User: How can a nanobody grip a site where greasy helix side chains sit beside acidic residues and a loop? The target is a thioesterase domain-containing protein from Actinomycetota.

Target: MSDEISAETINLFVAGCFPELGSRCIDIGEEFAVAEYDLTDVARRPGGYISGPDQFRLADGALWFLALSATRQLQEMTVTSELSIRYLRPALGEKLFARAKLDSISRRSVVGSVSLWCDSEEKKVSVAQGTYSLPLA

Starting nanobody: ELQLVESGGGLVQAGGSLTVSCAASGRTSRISVMGWSRQAPGKERELVAVIHKGGSTAYADTVKGRFTISRDNAKNTLYLQMNSLKPEDTAMYYCAAGLSDEFTKVYWGQGTQVTVSG

Computed backbone of the complex, before any changes:
């Protein structure tokens, strides 16, 4: 889609092609995307902490939303990326969010940085960086 | 609870036109976005058109210029006008809606079949 794309547009798209993603898009712009993780049936660590793998999955989803928004294409994306995450604080909260910010875009790739938080965006629980490969047009 | 019911599908010759409709009932005041997806046998659902509560629209490149999405808010009815139909447009067409207060849930209709011959 080369028209106006919104967070809701992305969520309709994902529901059709990848309903198991576990993340939803709550905001986008040309150079960012914000996502929330579905914690409904997620097993917590002792103490109620959100696991590292769940944080990684949200970071990956947020980067995908960024790639969809930055390219304005809601087609299947091929992921041949690197994704690294650094866990900064124990993740405790009723919600988990991520903001992906565009670092670089080319015809072949999107590179983004992700911050994750539970309660306050200023108190990041993890940060990540990754590359999504774009399909040839 | 939100319910969506599609109608208007059928058999049409290539080059022809068809309009499909989706009647929404229930919690319609909370609808933030509606759209049409289609699924051909053996393929994943493809989002082909969306319309936001404010009226802005977007289309898949494969249908842009041929399909028009519109919504009658008074009747809570979504339309997809399909012109210049091609055999590759043959699919089950599904109405979809998202509610502003249920971010993780997309409501689907049961679909209406569109078959383009020739």
């Amino acid at each position: 889609m080369s028209d106006e794309i919104s967070a809701e547009t992305i969520n309709l798209f994902v529901a059709g092609c990848f309903p198991e993603l576990g993340s939803r898009c709550i905001d986008i712009g040309e150079e960012f995307a914000v996502a929330e993780y579905d914690l409904t049936d997620v097993a917590r660590r002792p103490g109620g902490y959100i696991s590292g793998p769940d944080q990684f999955r949200l970071a990956d989803g947020a980067l995908w939303f960024l790639a969809l928004s930055a390219t304005r294409q809601l087609q299947e994306m091929t992921v041949t990326s690197e994704l690294s995450i650094r866990y900064l604080r124990p993740a405790l909260g009723e919600k988990l969010f991520a903001r992906a910010k565009l670092d670089s875009i080319s015809r072949r790739s999107v590179v983004g940085s992700v911050s994750l938080w539970c309660d306050s965006e200023e108190k990041k629980v993890s940060v990540a960086q990754g590359t999504y490969s774009l399909p040839l047009a | 609870e939100l319910q969506l019911v599609e109608s208007g599908g059928g058999l049409v010759q290539a080059g022809g036109s068809l309009t499909v409709s989706c009647a929404a009932s229930g919690r319609t005041s909370r609808i933030s976005v509606m759209g049409w997806s289609r699924q051909a046998p053996g393929k994943e659902r493809e989002l082909v058109a969306v319309i936001h509560k404010g009226g802005s629209t977007a289309y898949a490149d494969t249908v842009k210029g041929r399909f028009t999405i519109s919504r009658d808010n008074a009747k809570n009815t979504l339309y997809l006008q399909m012109n210049s139909l091609k055999p590759e447009d043959t699919a089950m067409y599904y109405c979809a809606a998202g509610l502003s207060d249920e971010f993780t849930k997309v409501y689907w209709g049961q679909g209406t079949q569109v078959t383009v011959s020739g």

Advisor: It has to cover nonpolar surface while leaving charged groups with water or polar partners. All structures and binding effects here are computed by a model, not measured. Numbering runs sequentially along each chain, without an antibody scheme.

User: What does tyrosine 59 to proline do?

Advisor: Tyr59, in CDR2, hydrogen-bonds through its backbone to target Asp3. The swap brings a large predicted loss, with no reliable binding pose. Proline lacks an amide hydrogen and restricts the backbone, either of which may disrupt that bond.

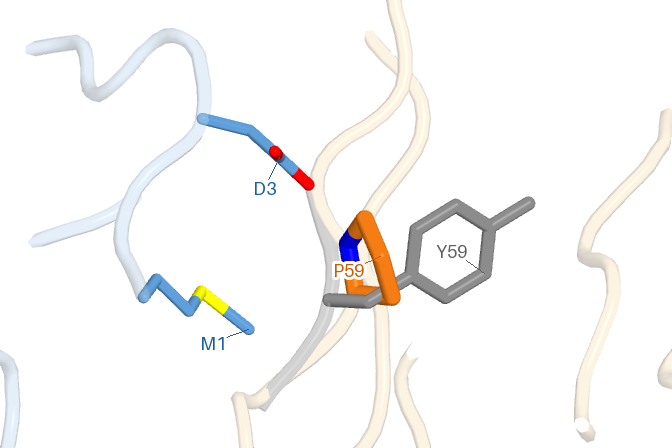
Tyrosine 59 to proline on the earlier pose, with the old side chain gray, the new one orange, and target Met1 and Asp3 blue. Dashes in these pictures mark polar contacts in a single prediction; the discussion ignores those that don't recur across predictions.

User: And histidine 52 to tyrosine?

Advisor: His52, in CDR2, hydrogen-bonds to target Ser6 and Thr9 and rests against that serine. The predicted loss is large. The nanobody's placement becomes uncertain, perhaps because the longer ring does not fit.

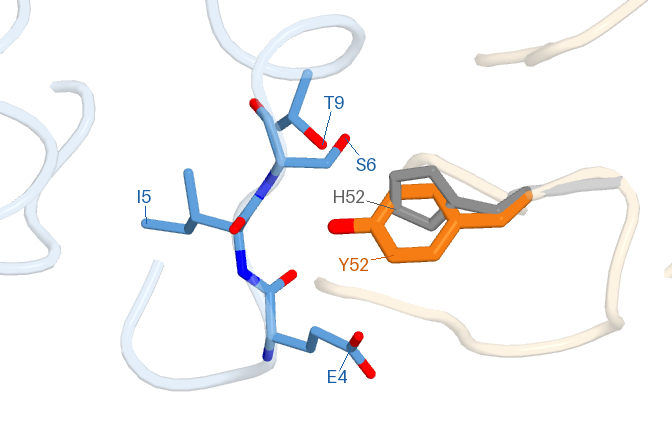
Histidine 52 to tyrosine, overlaid on the earlier pose near target Ser6 and Thr9.

User: Serine 56 to lysine?

Advisor: Ser56, also in CDR2, lies against target Glu4. Lysine gives a predicted loss. No dependable pose emerges to explain it, but a positive charge near this acidic loop is apparently not enough.

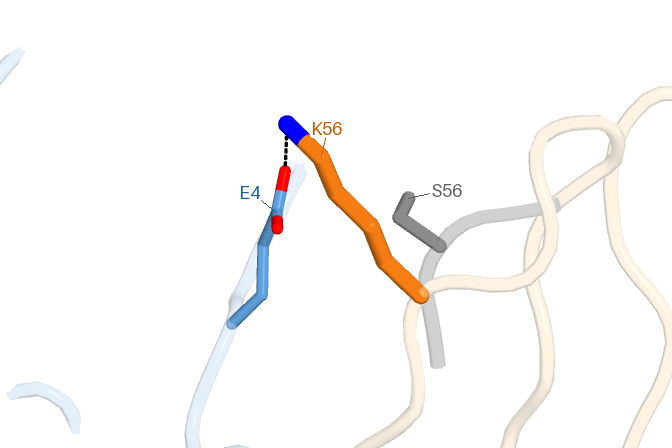
Serine 56 to lysine beside target Glu4.

User: What about histidine 52 to alanine?

Advisor: This removes the ring that bonds to target Ser6 and Thr9. A large predicted loss follows, leaving the complex unresolved. A methyl group may fill too little of the space.

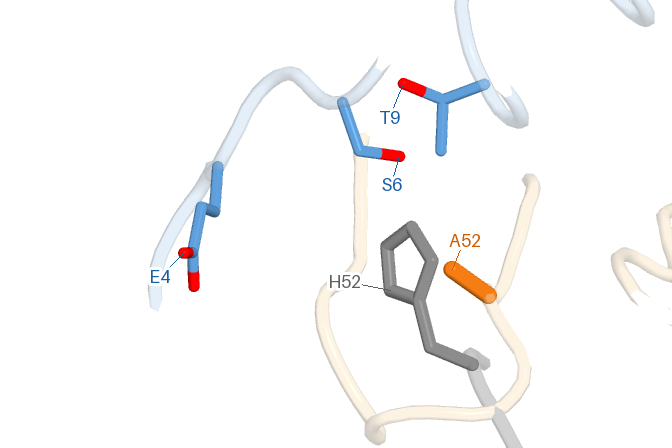
Histidine 52 to alanine near target Glu4, Ser6 and Thr9.

User: Glycine 35 to alanine?

Advisor: Gly35, in CDR1, just grazes target Leu12. This design suffers a large predicted loss and has no trustworthy pose. Even a methyl may crowd the leucine or disturb the nanobody's own packing.

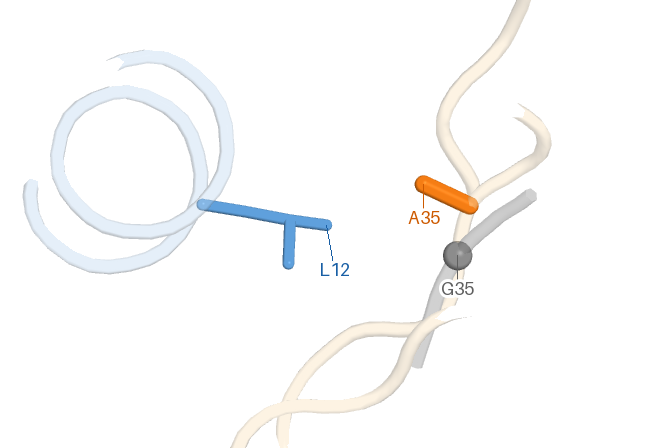
Glycine 35 to alanine beside target Leu12.

User: Alanine 58 to phenylalanine?

Advisor: Ala58, in CDR2, touches target Asp3. The result is a predicted gain, making this the best design so far. The ring reaches target Ile5, Thr9 and Leu74, probably burying nonpolar surface that alanine cannot cover. Nearby, binder Val50 moves from target Thr9 to Leu12. Phe58 is carried forward.

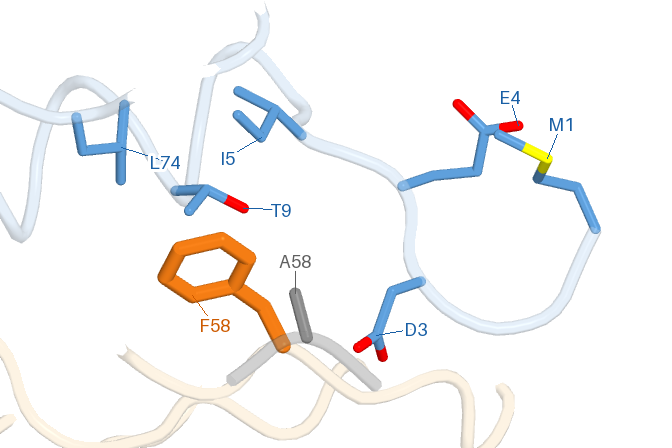
Alanine 58 to phenylalanine among target Asp3, Ile5, Thr9 and Leu74.

User: On that background, glycine 35 to methionine?

Advisor: Gly35 has only its faint contact with target Leu12. Methionine causes a large predicted loss, without a credible pose. Since alanine also fares badly, there may be no room for a side chain here.

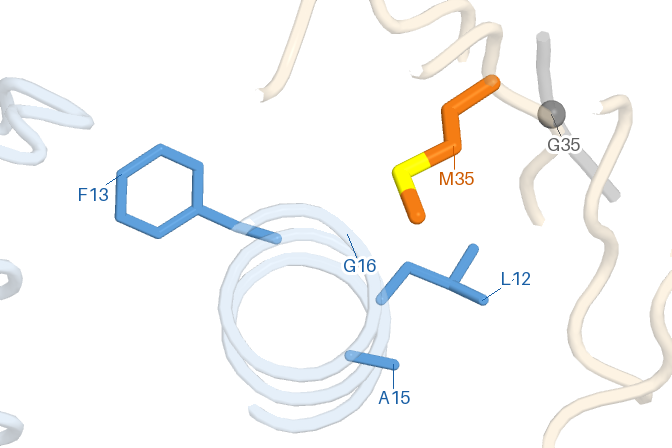
Glycine 35 to methionine near target Leu12, Phe13, Ala15 and Gly16.

User: Valine 50 to leucine?

Advisor: Val50, in CDR2, now sits against target Leu12. The swap produces a large predicted loss, and the new contacts cannot be read reliably. Both side chains are greasy, so leucine's extra length or different branching is the likely problem.

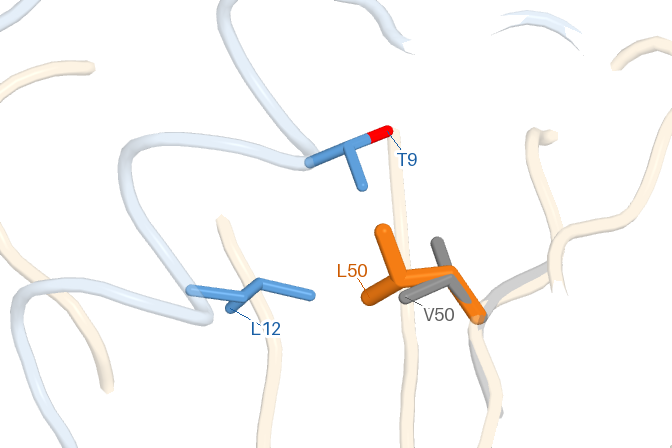
Valine 50 to leucine, overlaid on the earlier pose near target Thr9 and Leu12.

User: Histidine 52 to leucine?

Advisor: His52 still hydrogen-bonds to target Ser6 and Thr9. Leucine delivers a large predicted gain and joins Phe58 in the best design so far. The pose shifts: Leu52 rests on target Asp3 and Thr9, while binder Ser32 and Val33 pick up target Glu8 and Thr9, respectively. A medium-sized nonpolar side chain may fit well enough to outweigh the lost hydrogen bonds. The tyrosine and alanine designs lack Phe58, however, so they are imperfect comparisons.

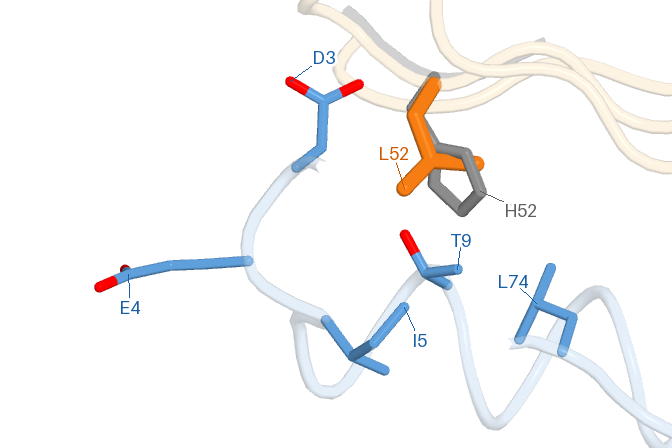
Histidine 52 to leucine near target Asp3 and Thr9, with the old binder overlaid on the new pose.

User: Serine 32 to glycine?

Advisor: Ser32, in CDR1, touches and hydrogen-bonds to target Glu8. There is a predicted gain, so Gly32 is kept too. It only brushes target Glu8 and Thr9, and the contacts do not explain the improvement. Glycine's backbone freedom might help the loop settle.

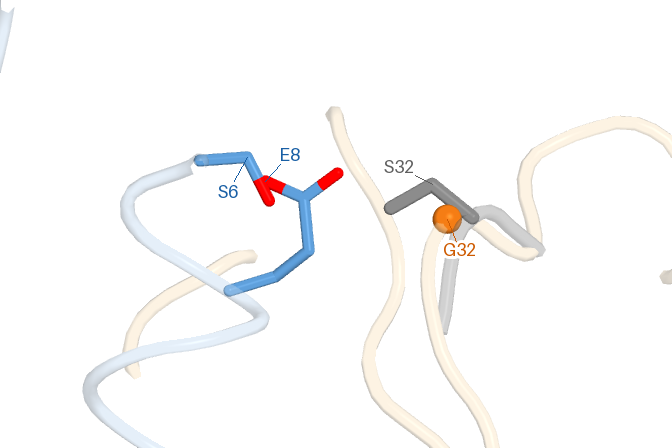
Serine 32 to glycine near target Ser6 and Glu8.

User: How does phenylalanine 58 to serine fare?

Advisor: In the current pose, Phe58 lies against target Phe13, Leu74 and Glu76. Replacing it means a large predicted loss. The nanobody docks differently, with Ser58 bonding to the backbone of target Ala15 and touching Gly16 and Pro19. Together with the alanine comparison, this suggests the ring anchors CDR2 on a nonpolar patch.

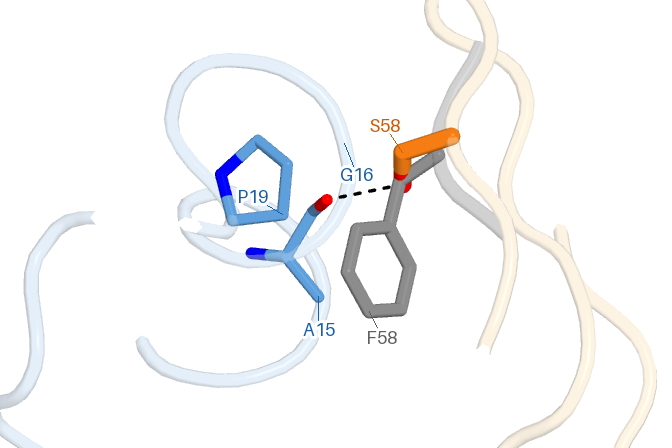
Phenylalanine 58 to serine near target Ala15, Gly16 and Pro19, with the old binder overlaid on the new pose.

User: Leucine 99 to serine?

Advisor: Leu99, in CDR3, scarcely reaches target Glu8. The design shows a large predicted loss. Ser99 is similarly peripheral, but binder Phe58 loses target Phe13 and Glu76, and binder Val50 loses target Leu74. Leucine may support the loop's shape and so influence how the whole nanobody sits.

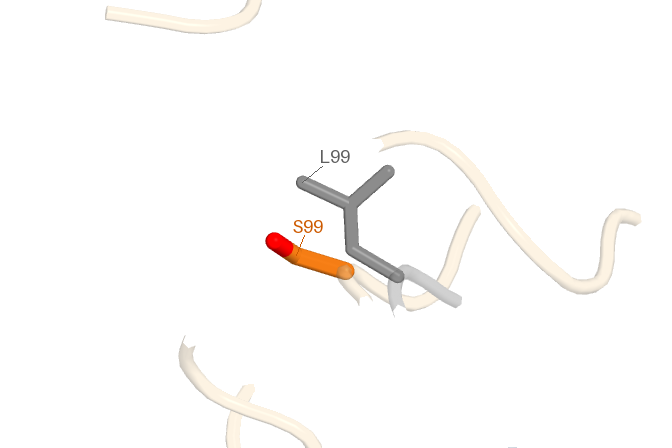
Leucine 99 to serine, with no target residue close enough to draw.

User: Serine 56 to asparagine?

Advisor: Ser56 now makes several hydrogen bonds with target Asp3, using both backbone and side chain. Asparagine leads to a predicted loss. It keeps the packing and its backbone bond but loses the others, suggesting that the short hydroxyl has the reach this spot needs.

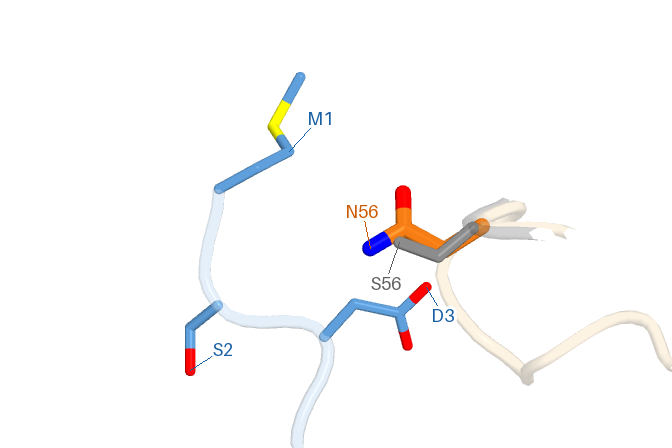
Serine 56 to asparagine beside target Met1, Ser2 and Asp3.

User: Glycine 98 to leucine?

Advisor: Gly98, in CDR3, lightly contacts target Glu8 and Leu12. The predicted loss is large, and no convincing pose remains. Added bulk probably keeps the target helix from approaching closely.

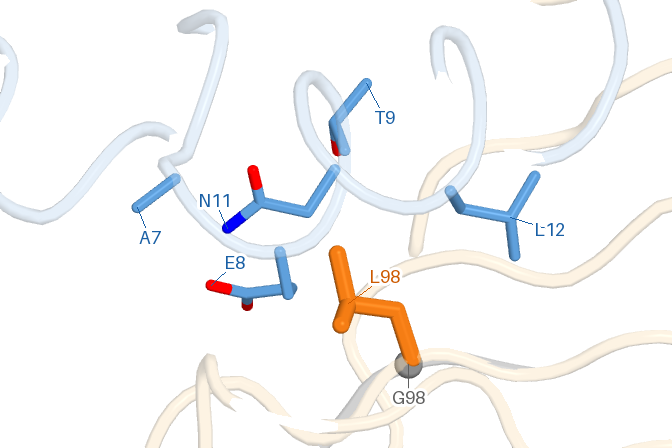
Glycine 98 to leucine, overlaid on the earlier pose near target Glu8, Asn11 and Leu12.

User: Valine 33 to alanine?

Advisor: Val33, in CDR1, nestles against target Glu8, Thr9 and Leu12. Trimming it yields a predicted loss. Ala33 keeps target Thr9 and forms a backbone bond to Glu8, but it no longer reaches Leu12, and neither do binder Val50 and Ala96. Valine seems to complete a nonpolar cluster around that leucine.

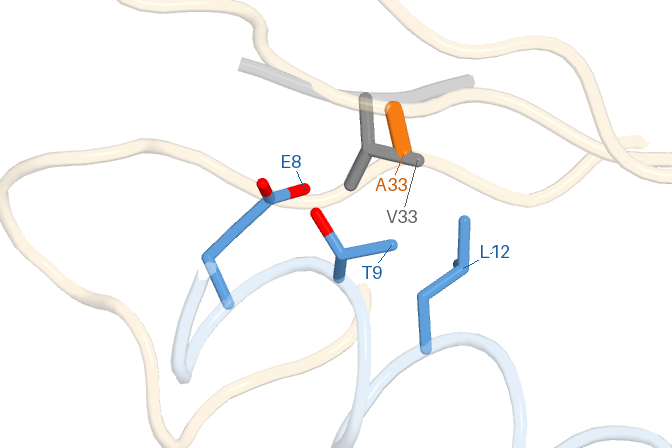
Valine 33 to alanine beside target Glu8, Thr9 and Leu12.

User: Phenylalanine 103 to arginine?

Advisor: Phe103, in CDR3, contacts target Ala7, Glu8 and Ile26, and its backbone bonds to Asn11. Predicted binding is essentially unchanged, so Phe103 stays. Arginine retains most of those contacts, trading target Ile26 for a salt bridge with Asp27. The new charge pair may offset the lost ring packing.

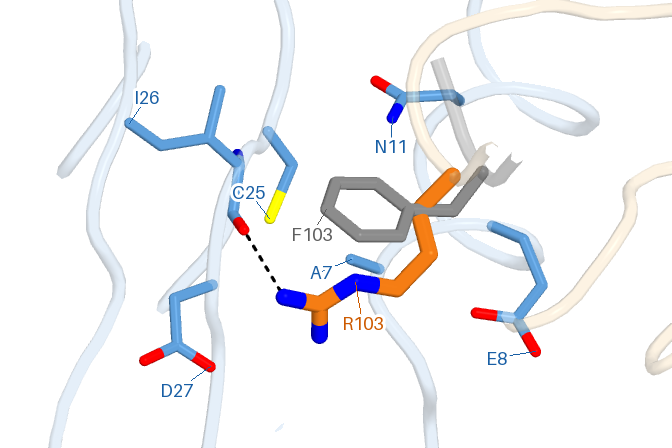
Phenylalanine 103 to arginine among target Ala7, Glu8, Asn11, Ile26 and Asp27.

User: Which design comes out best overall?

Advisor: The one combining serine 32 to glycine, histidine 52 to leucine and alanine 58 to phenylalanine. It shows a large predicted gain over the start, with a confidently modelled interface.

Its sequence: ELQLVESGGGLVQAGGSLTVSCAASGRTSRIGVMGWSRQAPGKERELVAVILKGGSTFYADTVKGRFTISRDNAKNTLYLQMNSLKPEDTAMYYCAAGLSDEFTKVYWGQGTQVTVSG

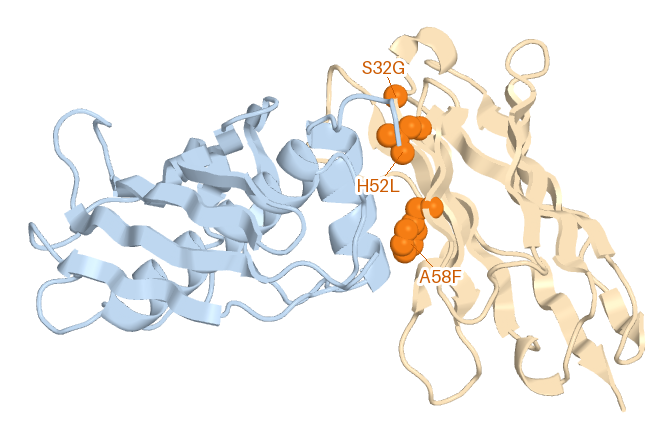
The final complex, with the target pale blue, the binder pale orange and the changed side chains as orange spheres.

User: So what does this target want from a binder?

Advisor: The predictions favor closely fitted nonpolar side chains: an aromatic ring at binder position 58 against target Phe13 and Leu74, leucine at 52 against target Thr9, and valines at 33 and 50 around target Leu12. The binder's framework extends the surface, with Leu47 on target Phe13 and Trp108 on target Ala15.

On the polar side, they favor binder Ser56, which holds target Asp3 alongside the backbone of binder Gly55. Glycine is preferred to serine at binder position 32, while 103 accepts phenylalanine or arginine.

They disfavor adding side chains at binder Gly35 and Gly98, lengthening Val50 or Ser56, shrinking Val33 or Phe58, and placing proline at 59 or tyrosine or alanine at 52. They also favor keeping binder Leu99, even though it hardly meets the target.